Mutations in an antibody Fv against a cyanovirin-N domain protein

The target is a cyanovirin-N domain-containing protein from Marasmiineae, possibly a single domain of it: MKSTTTLLASILAFAVGAAVGDNCNVPLIYCGHSLIAKGKYQPQIDQCLFDNNHPTLDNGQSVLFGCIGGTNGVIQFLQDCGTGRCMDNGNGKNDTCF

The starting Fv, numbered sequentially along its heavy (H:) and light (L:) chains, is: VH: QVQLQHSGGGLEQPGGSLRISCAASGFDFDHYATSWVRQAPGKGLQWVSTINGRRGRTHYADSVRGRFTVSRDTSKNMVYLQMNSLRVEDTALYYCVKGGSALKFWGQGTLVTVSS VL: DIQMTQSPATLSVSPGETVTLSCRASQSLLFFKAWYRHKAGQAPMILVSGLLTRESGAPARFSGSGYGTEFTLTITSLQSEDFAVYYCLQSNGNSKTFGQGTKVEVK

Folding the sequences together gives this model.
Amino acid sequence: MKSTTTLLASILAFAVGAAVGDNCNVPLIYCGHSLIAKGKYQPQIDQCLFDNNHPTLDNGQSVLFGCIGGTNGVIQFLQDCGTGRCMDNGNGKNDTCF
Amino acid sequence: QVQLQHSGGGLEQPGGSLRISCAASGFDFDHYATSWVRQAPGKGLQWVSTINGRRGRTHYADSVRGRFTVSRDTSKNMVYLQMNSLRVEDTALYYCVKGGSALKFWGQGTLVTVSS
Amino acid sequence: DIQMTQSPATLSVSPGETVTLSCRASQSLLFFKAWYRHKAGQAPMILVSGLLTRESGAPARFSGSGYGTEFTLTITSLQSEDFAVYYCLQSNGNSKTFGQGTKVEVK
Repeated sequence: MKSTTTLLASILAFAVGAAVGDNCNVPLIYCGHSLIAKGKYQPQIDQCLFDNNHPTLDNGQSVLFGCIGGTNGVIQFLQDCGTGRCMDNGNGKNDTCF
Repeated sequence: QVQLQHSGGGLEQPGGSLRISCAASGFDFDHYATSWVRQAPGKGLQWVSTINGRRGRTHYADSVRGRFTVSRDTSKNMVYLQMNSLRVEDTALYYCVKGGSALKFWGQGTLVTVSS
Repeated sequence: DIQMTQSPATLSVSPGETVTLSCRASQSLLFFKAWYRHKAGQAPMILVSGLLTRESGAPARFSGSGYGTEFTLTITSLQSEDFAVYYCLQSNGNSKTFGQGTKVEVK
């Protein structure tokens, strides 16, 4: 009852600041886990890994992706850092392997 | 061992049509991205088209957009390139290549010749 | 489409030398770059890719470097199998462009 209305309002507020997922910034490089924290990127990560024949143990969380924009394909597979070896370097900076 | 078998090459006249195909064996790559890359006589490599992922999104080089169509039959582990409105400059050895951005697994190629 | 120009067009060298091949794009490249070696009668072999990281199957003598509009392939201690044609590649989203090739031939 009240919860359902609150969820709709939350979805609308989310859509303003992070529509179908908060858009990544061209031309920054992101760890998979950084993208997941930013928005609903897991389906895009999964498609990227599948298209590149590159399964990982952590569903791409430790893979570097480049933000390229576009209608439905906003990220590009770049490099697998290895599980747990991808560092989020903060806003406005490229993530890196360590 | 992965093997990519080509078929369907040959000679055609300008304005004609031809379909070439690629079959994977030894490993099921049917749902992986597949690209077509061509090499004209005495020239370098040129990317032509890609079909991606389970949804089969397609992409084309500007030189072939609107004339060529890439497709696949996942039940047969096959990828096709339908080439319409052929031009002499489409003459090339056509490779099918499995692998996404890396373009790792290459077939032997099939020759397409377009001449009067 | 992005234009990719390789230099030199032809390189005549002896085994054991160190060589550097160059690729220049007509506009700034986003991310994915690659180098391939193509020996006559064989499929092209990927050497470096993505952020110009060496592929696991590529010999350690190959390395990639560069950013912006230009990137390079360096071959240290050139071996007999390295006399071949080399191609650079960029991927801008779902579009790909090869350079015109650099022929490395024995002196």

All structures and effects described here are a model's predictions, and none has been verified by measurement.

The first mutant is L:G93M, in CDR-L3, and predicted affinity falls sharply. The glycine only grazes target residues I68 and Q76 (target residues carry no prefix), yet with methionine the model cannot place the antibody reliably. Glycine may matter here for its small size or its backbone freedom, both of which methionine takes away.

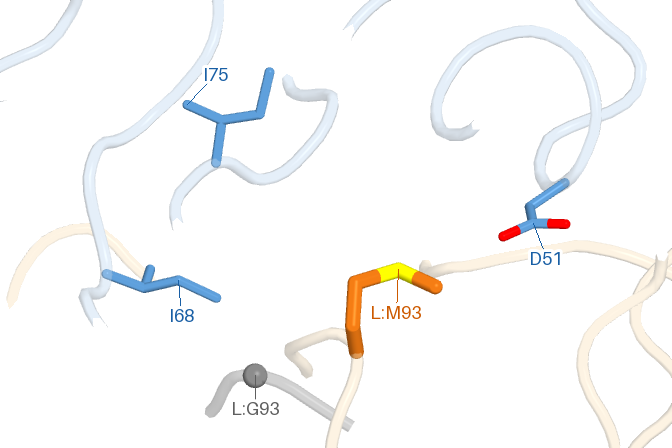
L:G93M laid onto the earlier design's pose, with the old residue in gray, the new side chain in orange and target residues D51, I68 and I75 in blue. Each close-up shows one of several predicted models, with close polar atoms joined by dashes; the text follows the consensus of the predictions, so the two can differ.

L:G93Y puts tyrosine at the same position and brings a large predicted loss. The faint contact with I68 and Q76 gives way to an uncertain binding mode. A rigid aromatic ring seems no easier to accommodate than a flexible chain, and the starting design remains the running best.

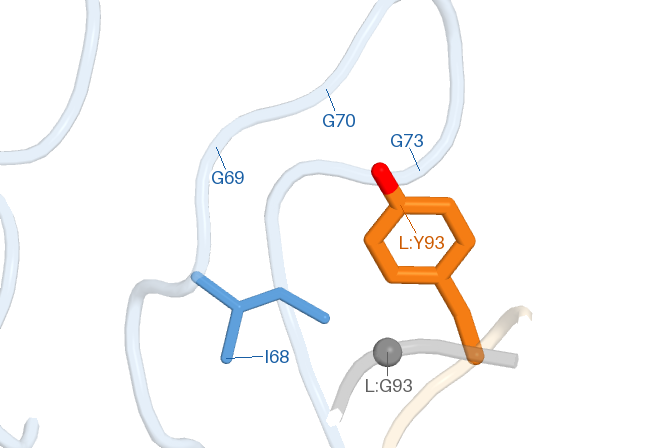
L:G93Y laid onto the earlier design's pose, with target residues I68, G69, G70 and G73.

With H:R54Y, in CDR-H2, predicted affinity rises. Arginine lies against F50 on the target's helix, whereas tyrosine rests on Q47, about a turn earlier. A flat ring can cover a glutamine side chain and has less flexibility to lose on binding than arginine, which may explain the gain. This mutant becomes the running best.

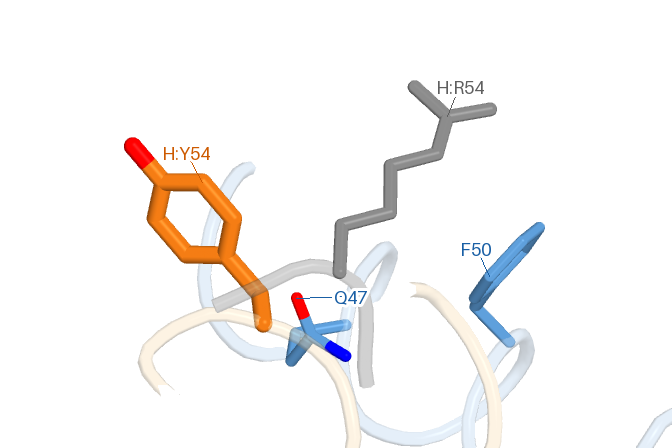
H:R54Y with target residues Q47 and F50.

On that background, L:G93N is predicted to bind far worse. Where glycine brushes I68 and Q76, asparagine leaves no dependable model of the complex. Hydrophobic, aromatic and small polar replacements have now all failed, which suggests that the loop needs either the space or the backbone angles that glycine allows.

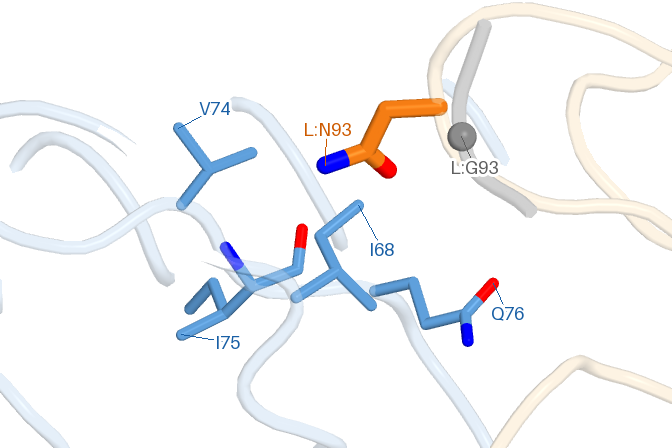
L:G93N laid onto the earlier design's pose, with target residues I68, V74, I75 and Q76.

Next door in CDR-L3, L:N92F makes predicted affinity much lower. The asparagine has only marginal contact with I68. Phenylalanine could in principle suit an isoleucine partner, but the mutant has no clear docking arrangement. So slight an original contact does not explain the loss; a disturbed loop shape is one possibility.

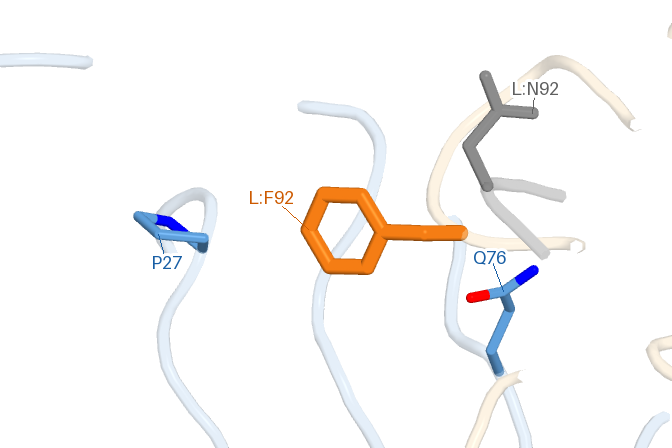
L:N92F with target residues P27 and Q76.

H:G53S+H:G100R changes CDR-H2 and CDR-H3 together, and the modelled interface deteriorates severely. Both glycines form backbone hydrogen bonds with D51, main chain to main chain in the case of H:G100. After the change, the antibody's position is uncertain. Such bonds need a close approach that added side chains could obstruct, though either mutation might be responsible.

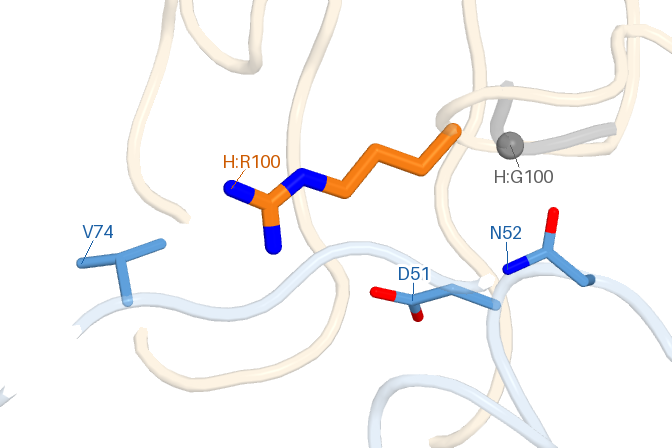
H:G100R with target residues D51, N52 and V74.

The pair L:L51I+L:S91G, in CDR-L2 and CDR-L3, gives a large predicted loss. In the running best, L:L51 sits against the hydrophobic L78 and L:S91 just reaches Q76; the mutant yields no trustworthy contacts. Isoleucine branches closer to the backbone and may fit L78 poorly, while glycine removes a hydroxyl and may loosen its loop. The two effects cannot be separated.

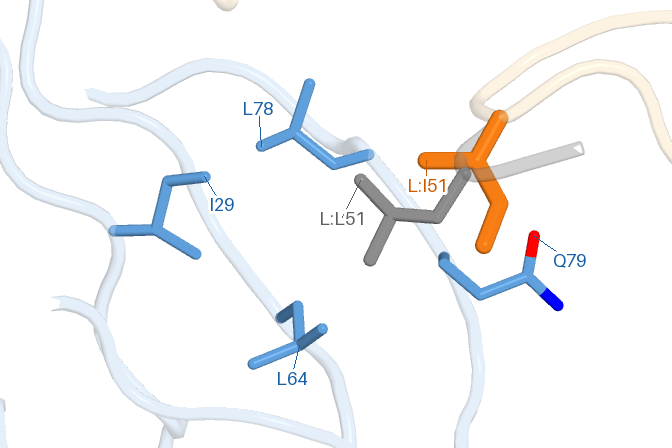
L:L51I with target residues I29, L64, L78 and Q79.

For H:Y54S+L:L51Y, predicted affinity is far lower. The contacts of H:Y54 with Q47 and of L:L51 with L78 give way to a complex that the model cannot settle. Serine gives up the ring that helped earlier, and tyrosine may be too bulky for the leucine's place against the target's strand. Either or both could do the damage.

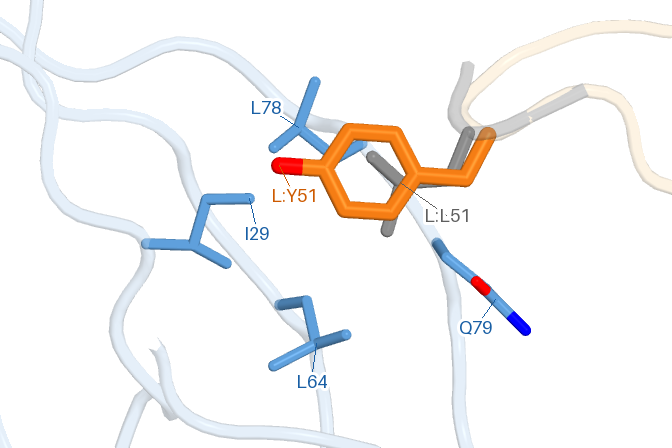
L:L51Y laid onto the earlier design's pose, with target residues I29, L64, L78 and Q79.

L:F31I+L:F32L swaps both phenylalanines of CDR-L1 for aliphatic residues and is predicted to bind worse. L:F31 spreads across P27, I29, G66, I68 and L78. Isoleucine keeps P27, G66 and I68 and adds C67, but loses I29 and L78. Meanwhile L:L32 packs against Q76, whereas L:F32 only skims Q76, F77 and L78. Poorer coverage of the hydrophobic patch is a plausible cause, although neither mutation is tested alone.

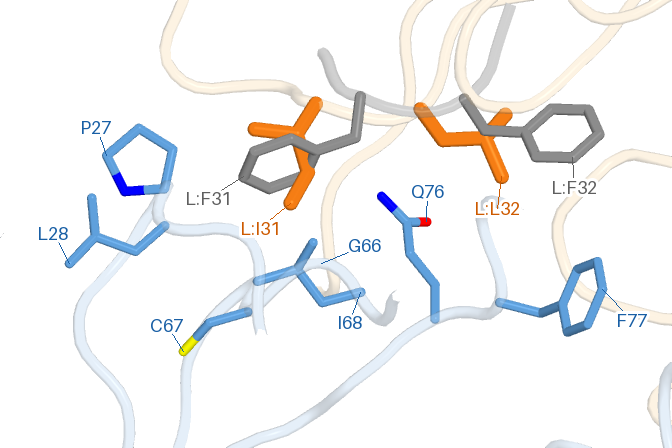
L:F31I+L:F32L with target residues P27, L28, G66, C67, I68, Q76 and F77.

With H:G53L+L:T53H, in CDR-H2 and CDR-L2, predicted affinity falls. The leucine loses glycine's backbone hydrogen bond to D51 and scarcely meets that residue. The histidine keeps threonine's hydrogen bond to Q79 and adds packing there. Elsewhere, H:Y32 shifts from F50 to target N52, H:A33 gains a main-chain hydrogen bond with D51, and H:N52 comes to rest on D51. The new contacts do not add up to a better design, perhaps because leucine changes how the heavy chain sits on the helix.

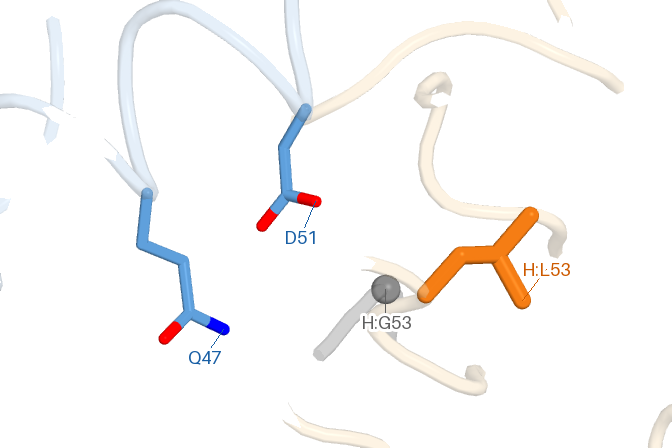
H:G53L with target residues Q47 and D51.

H:Y32N+L:F31Y alters CDR-H1 and CDR-L1, and the result is a predicted loss. H:Y32 lies against F50 and N53 and hydrogen-bonds to N53; asparagine retains only the packing with N53. L:Y31 keeps P27 and I29 but loses G66, I68 and L78, possibly because its hydroxyl is awkward on a largely nonpolar surface. Both sites lose contacts, so neither takes the blame alone. The running best still carries only H:R54Y.

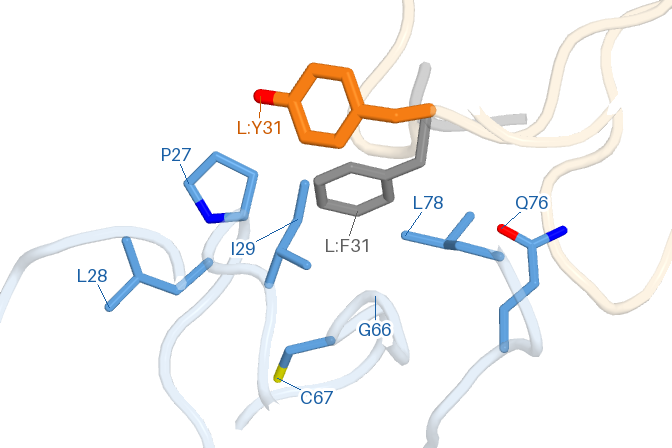
L:F31Y with target residues P27, L28, I29, G66, C67, Q76 and L78.

H:H31K, in CDR-H1, is predicted to bind better. Histidine and lysine both lean on F50, but in the mutant H:N52 also packs against D51 and H:K98 gains a backbone hydrogen bond to N53. Lysine can lay its methylene groups along an aromatic ring, and its positive charge may suit a helix that carries the acidic D51. The benefit could come from that chemistry or from better seating of the neighbouring loops. The mutation joins H:R54Y in the running best.

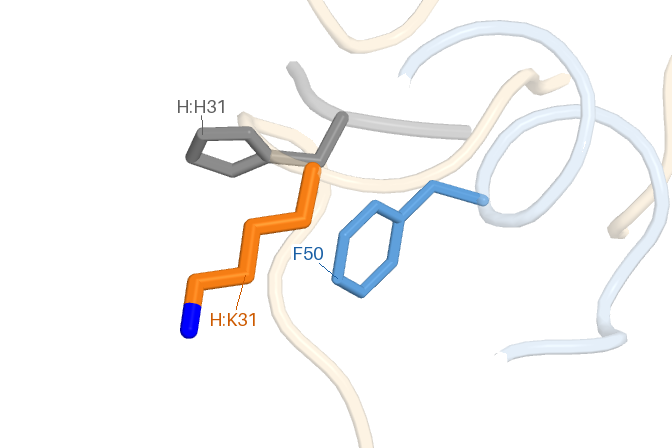
H:H31K with target residue F50.

With H:N52S+H:R55G, both in CDR-H2, the modelled interface improves. Asparagine merely rests against D51, while serine hydrogen-bonds to it, a natural role for a short hydroxyl side chain beside an aspartate. The backbone bond from H:G53 to D51 disappears, so that bond appears dispensable here. Neither H:R55 nor H:G55 has a lasting contact with the target. Serine offers the more visible explanation, but glycine could help by letting the loop adjust. Both mutations are carried forward.

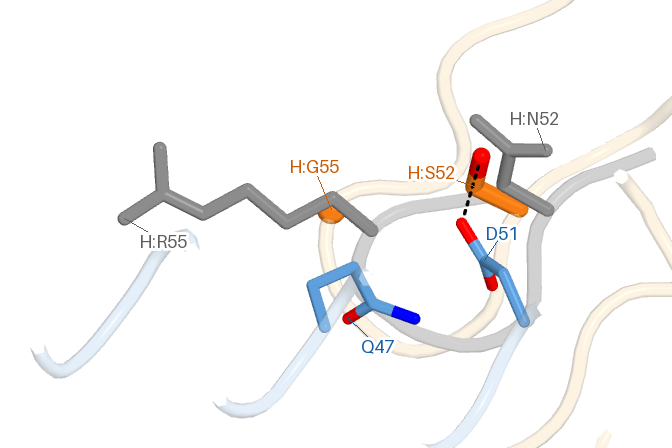
H:N52S+H:R55G with target residues Q47 and D51.

At the base of CDR-H3, H:K98G makes predicted affinity fall steeply. The lysine engages N53 through packing and hydrogen bonding, including a backbone bond, and with glycine the model finds no convincing placement. Removing the side chain probably costs both this hold on N53 and some support for the loop.

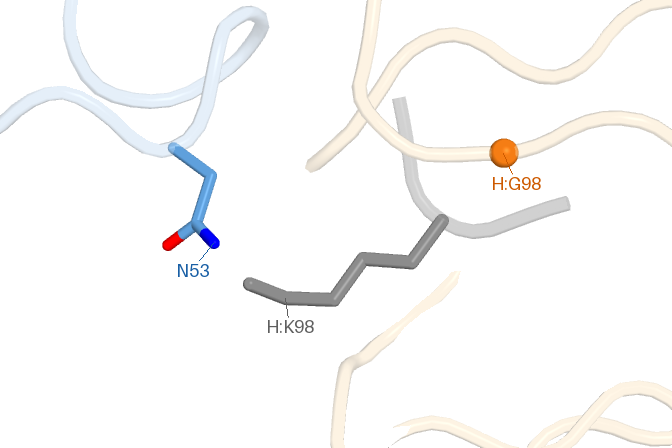
H:K98G with target residue N53.

The adjacent mutation, H:G99R, is predicted to bind much worse. Glycine makes only glancing contact with D51 and N53, and arginine leaves the binding mode unresolved. Although a positive charge might complement D51, there is probably too little room for so long a side chain where CDR-H3 meets the helix. The running best is unchanged.

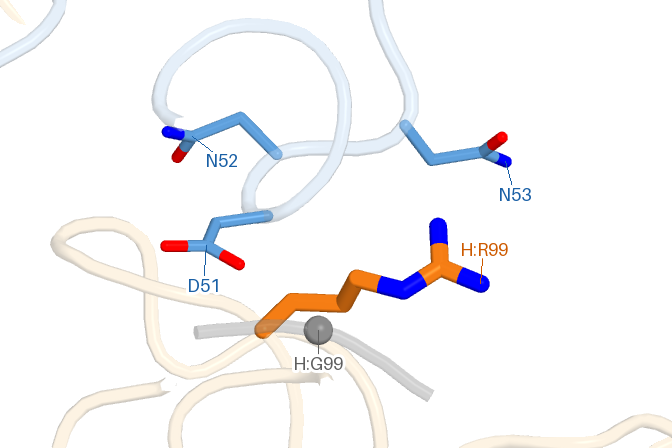
H:G99R with target residues D51, N52 and N53.

The best design overall is H:H31K+H:N52S+H:R54Y+H:R55G, with the light chain unaltered. Its predicted affinity is far higher than that of the starting design, and its interface is modelled with moderate confidence.

Its sequence is: VH: QVQLQHSGGGLEQPGGSLRISCAASGFDFDKYATSWVRQAPGKGLQWVSTISGYGGRTHYADSVRGRFTVSRDTSKNMVYLQMNSLRVEDTALYYCVKGGSALKFWGQGTLVTVSS VL: DIQMTQSPATLSVSPGETVTLSCRASQSLLFFKAWYRHKAGQAPMILVSGLLTRESGAPARFSGSGYGTEFTLTITSLQSEDFAVYYCLQSNGNSKTFGQGTKVEVK

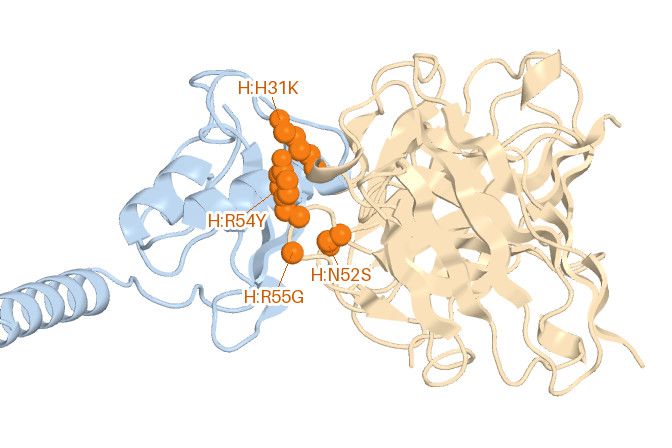
The whole final complex, with the target in pale blue, the binder in pale orange and the side chains that differ from the start as orange spheres.

The predictions favor a binder that holds two regions of this target. At the end of the helix, F50 is covered by the long side chain of H:K31 and the ring of H:Y32, and tyrosine is preferred to arginine at H:54. D51 is met by small residues: H:A33 packs against it, H:S52 supplies a hydrogen bond, and H:G100 pairs with its backbone. H:S101 and H:A102 engage target N52, while H:K98 and H:F105 hold N53, the lysine providing both reach and hydrogen bonding.

On the neighbouring strands, the predictions favor mostly hydrophobic cover from the light chain. Phenylalanine at L:31 spans P27, I29, G66, I68 and L78, supported by L:L30 on I68 and L:L51 on L78. The polar Q76 takes packing from L:F32 and hydrogen bonding from L:S91.

The changes most clearly disfavored are adding a side chain at L:G93 or H:G99, placing phenylalanine at L:92, and stripping the side chain from H:K98. On the weaker evidence of paired mutations, the predictions also favor keeping the glycines at H:53 and H:100, the original aromatics at H:32, L:31 and L:32, and both L:L51 and L:S91. Against this target, a glycine with little contact should not be assumed to mark room for a larger residue.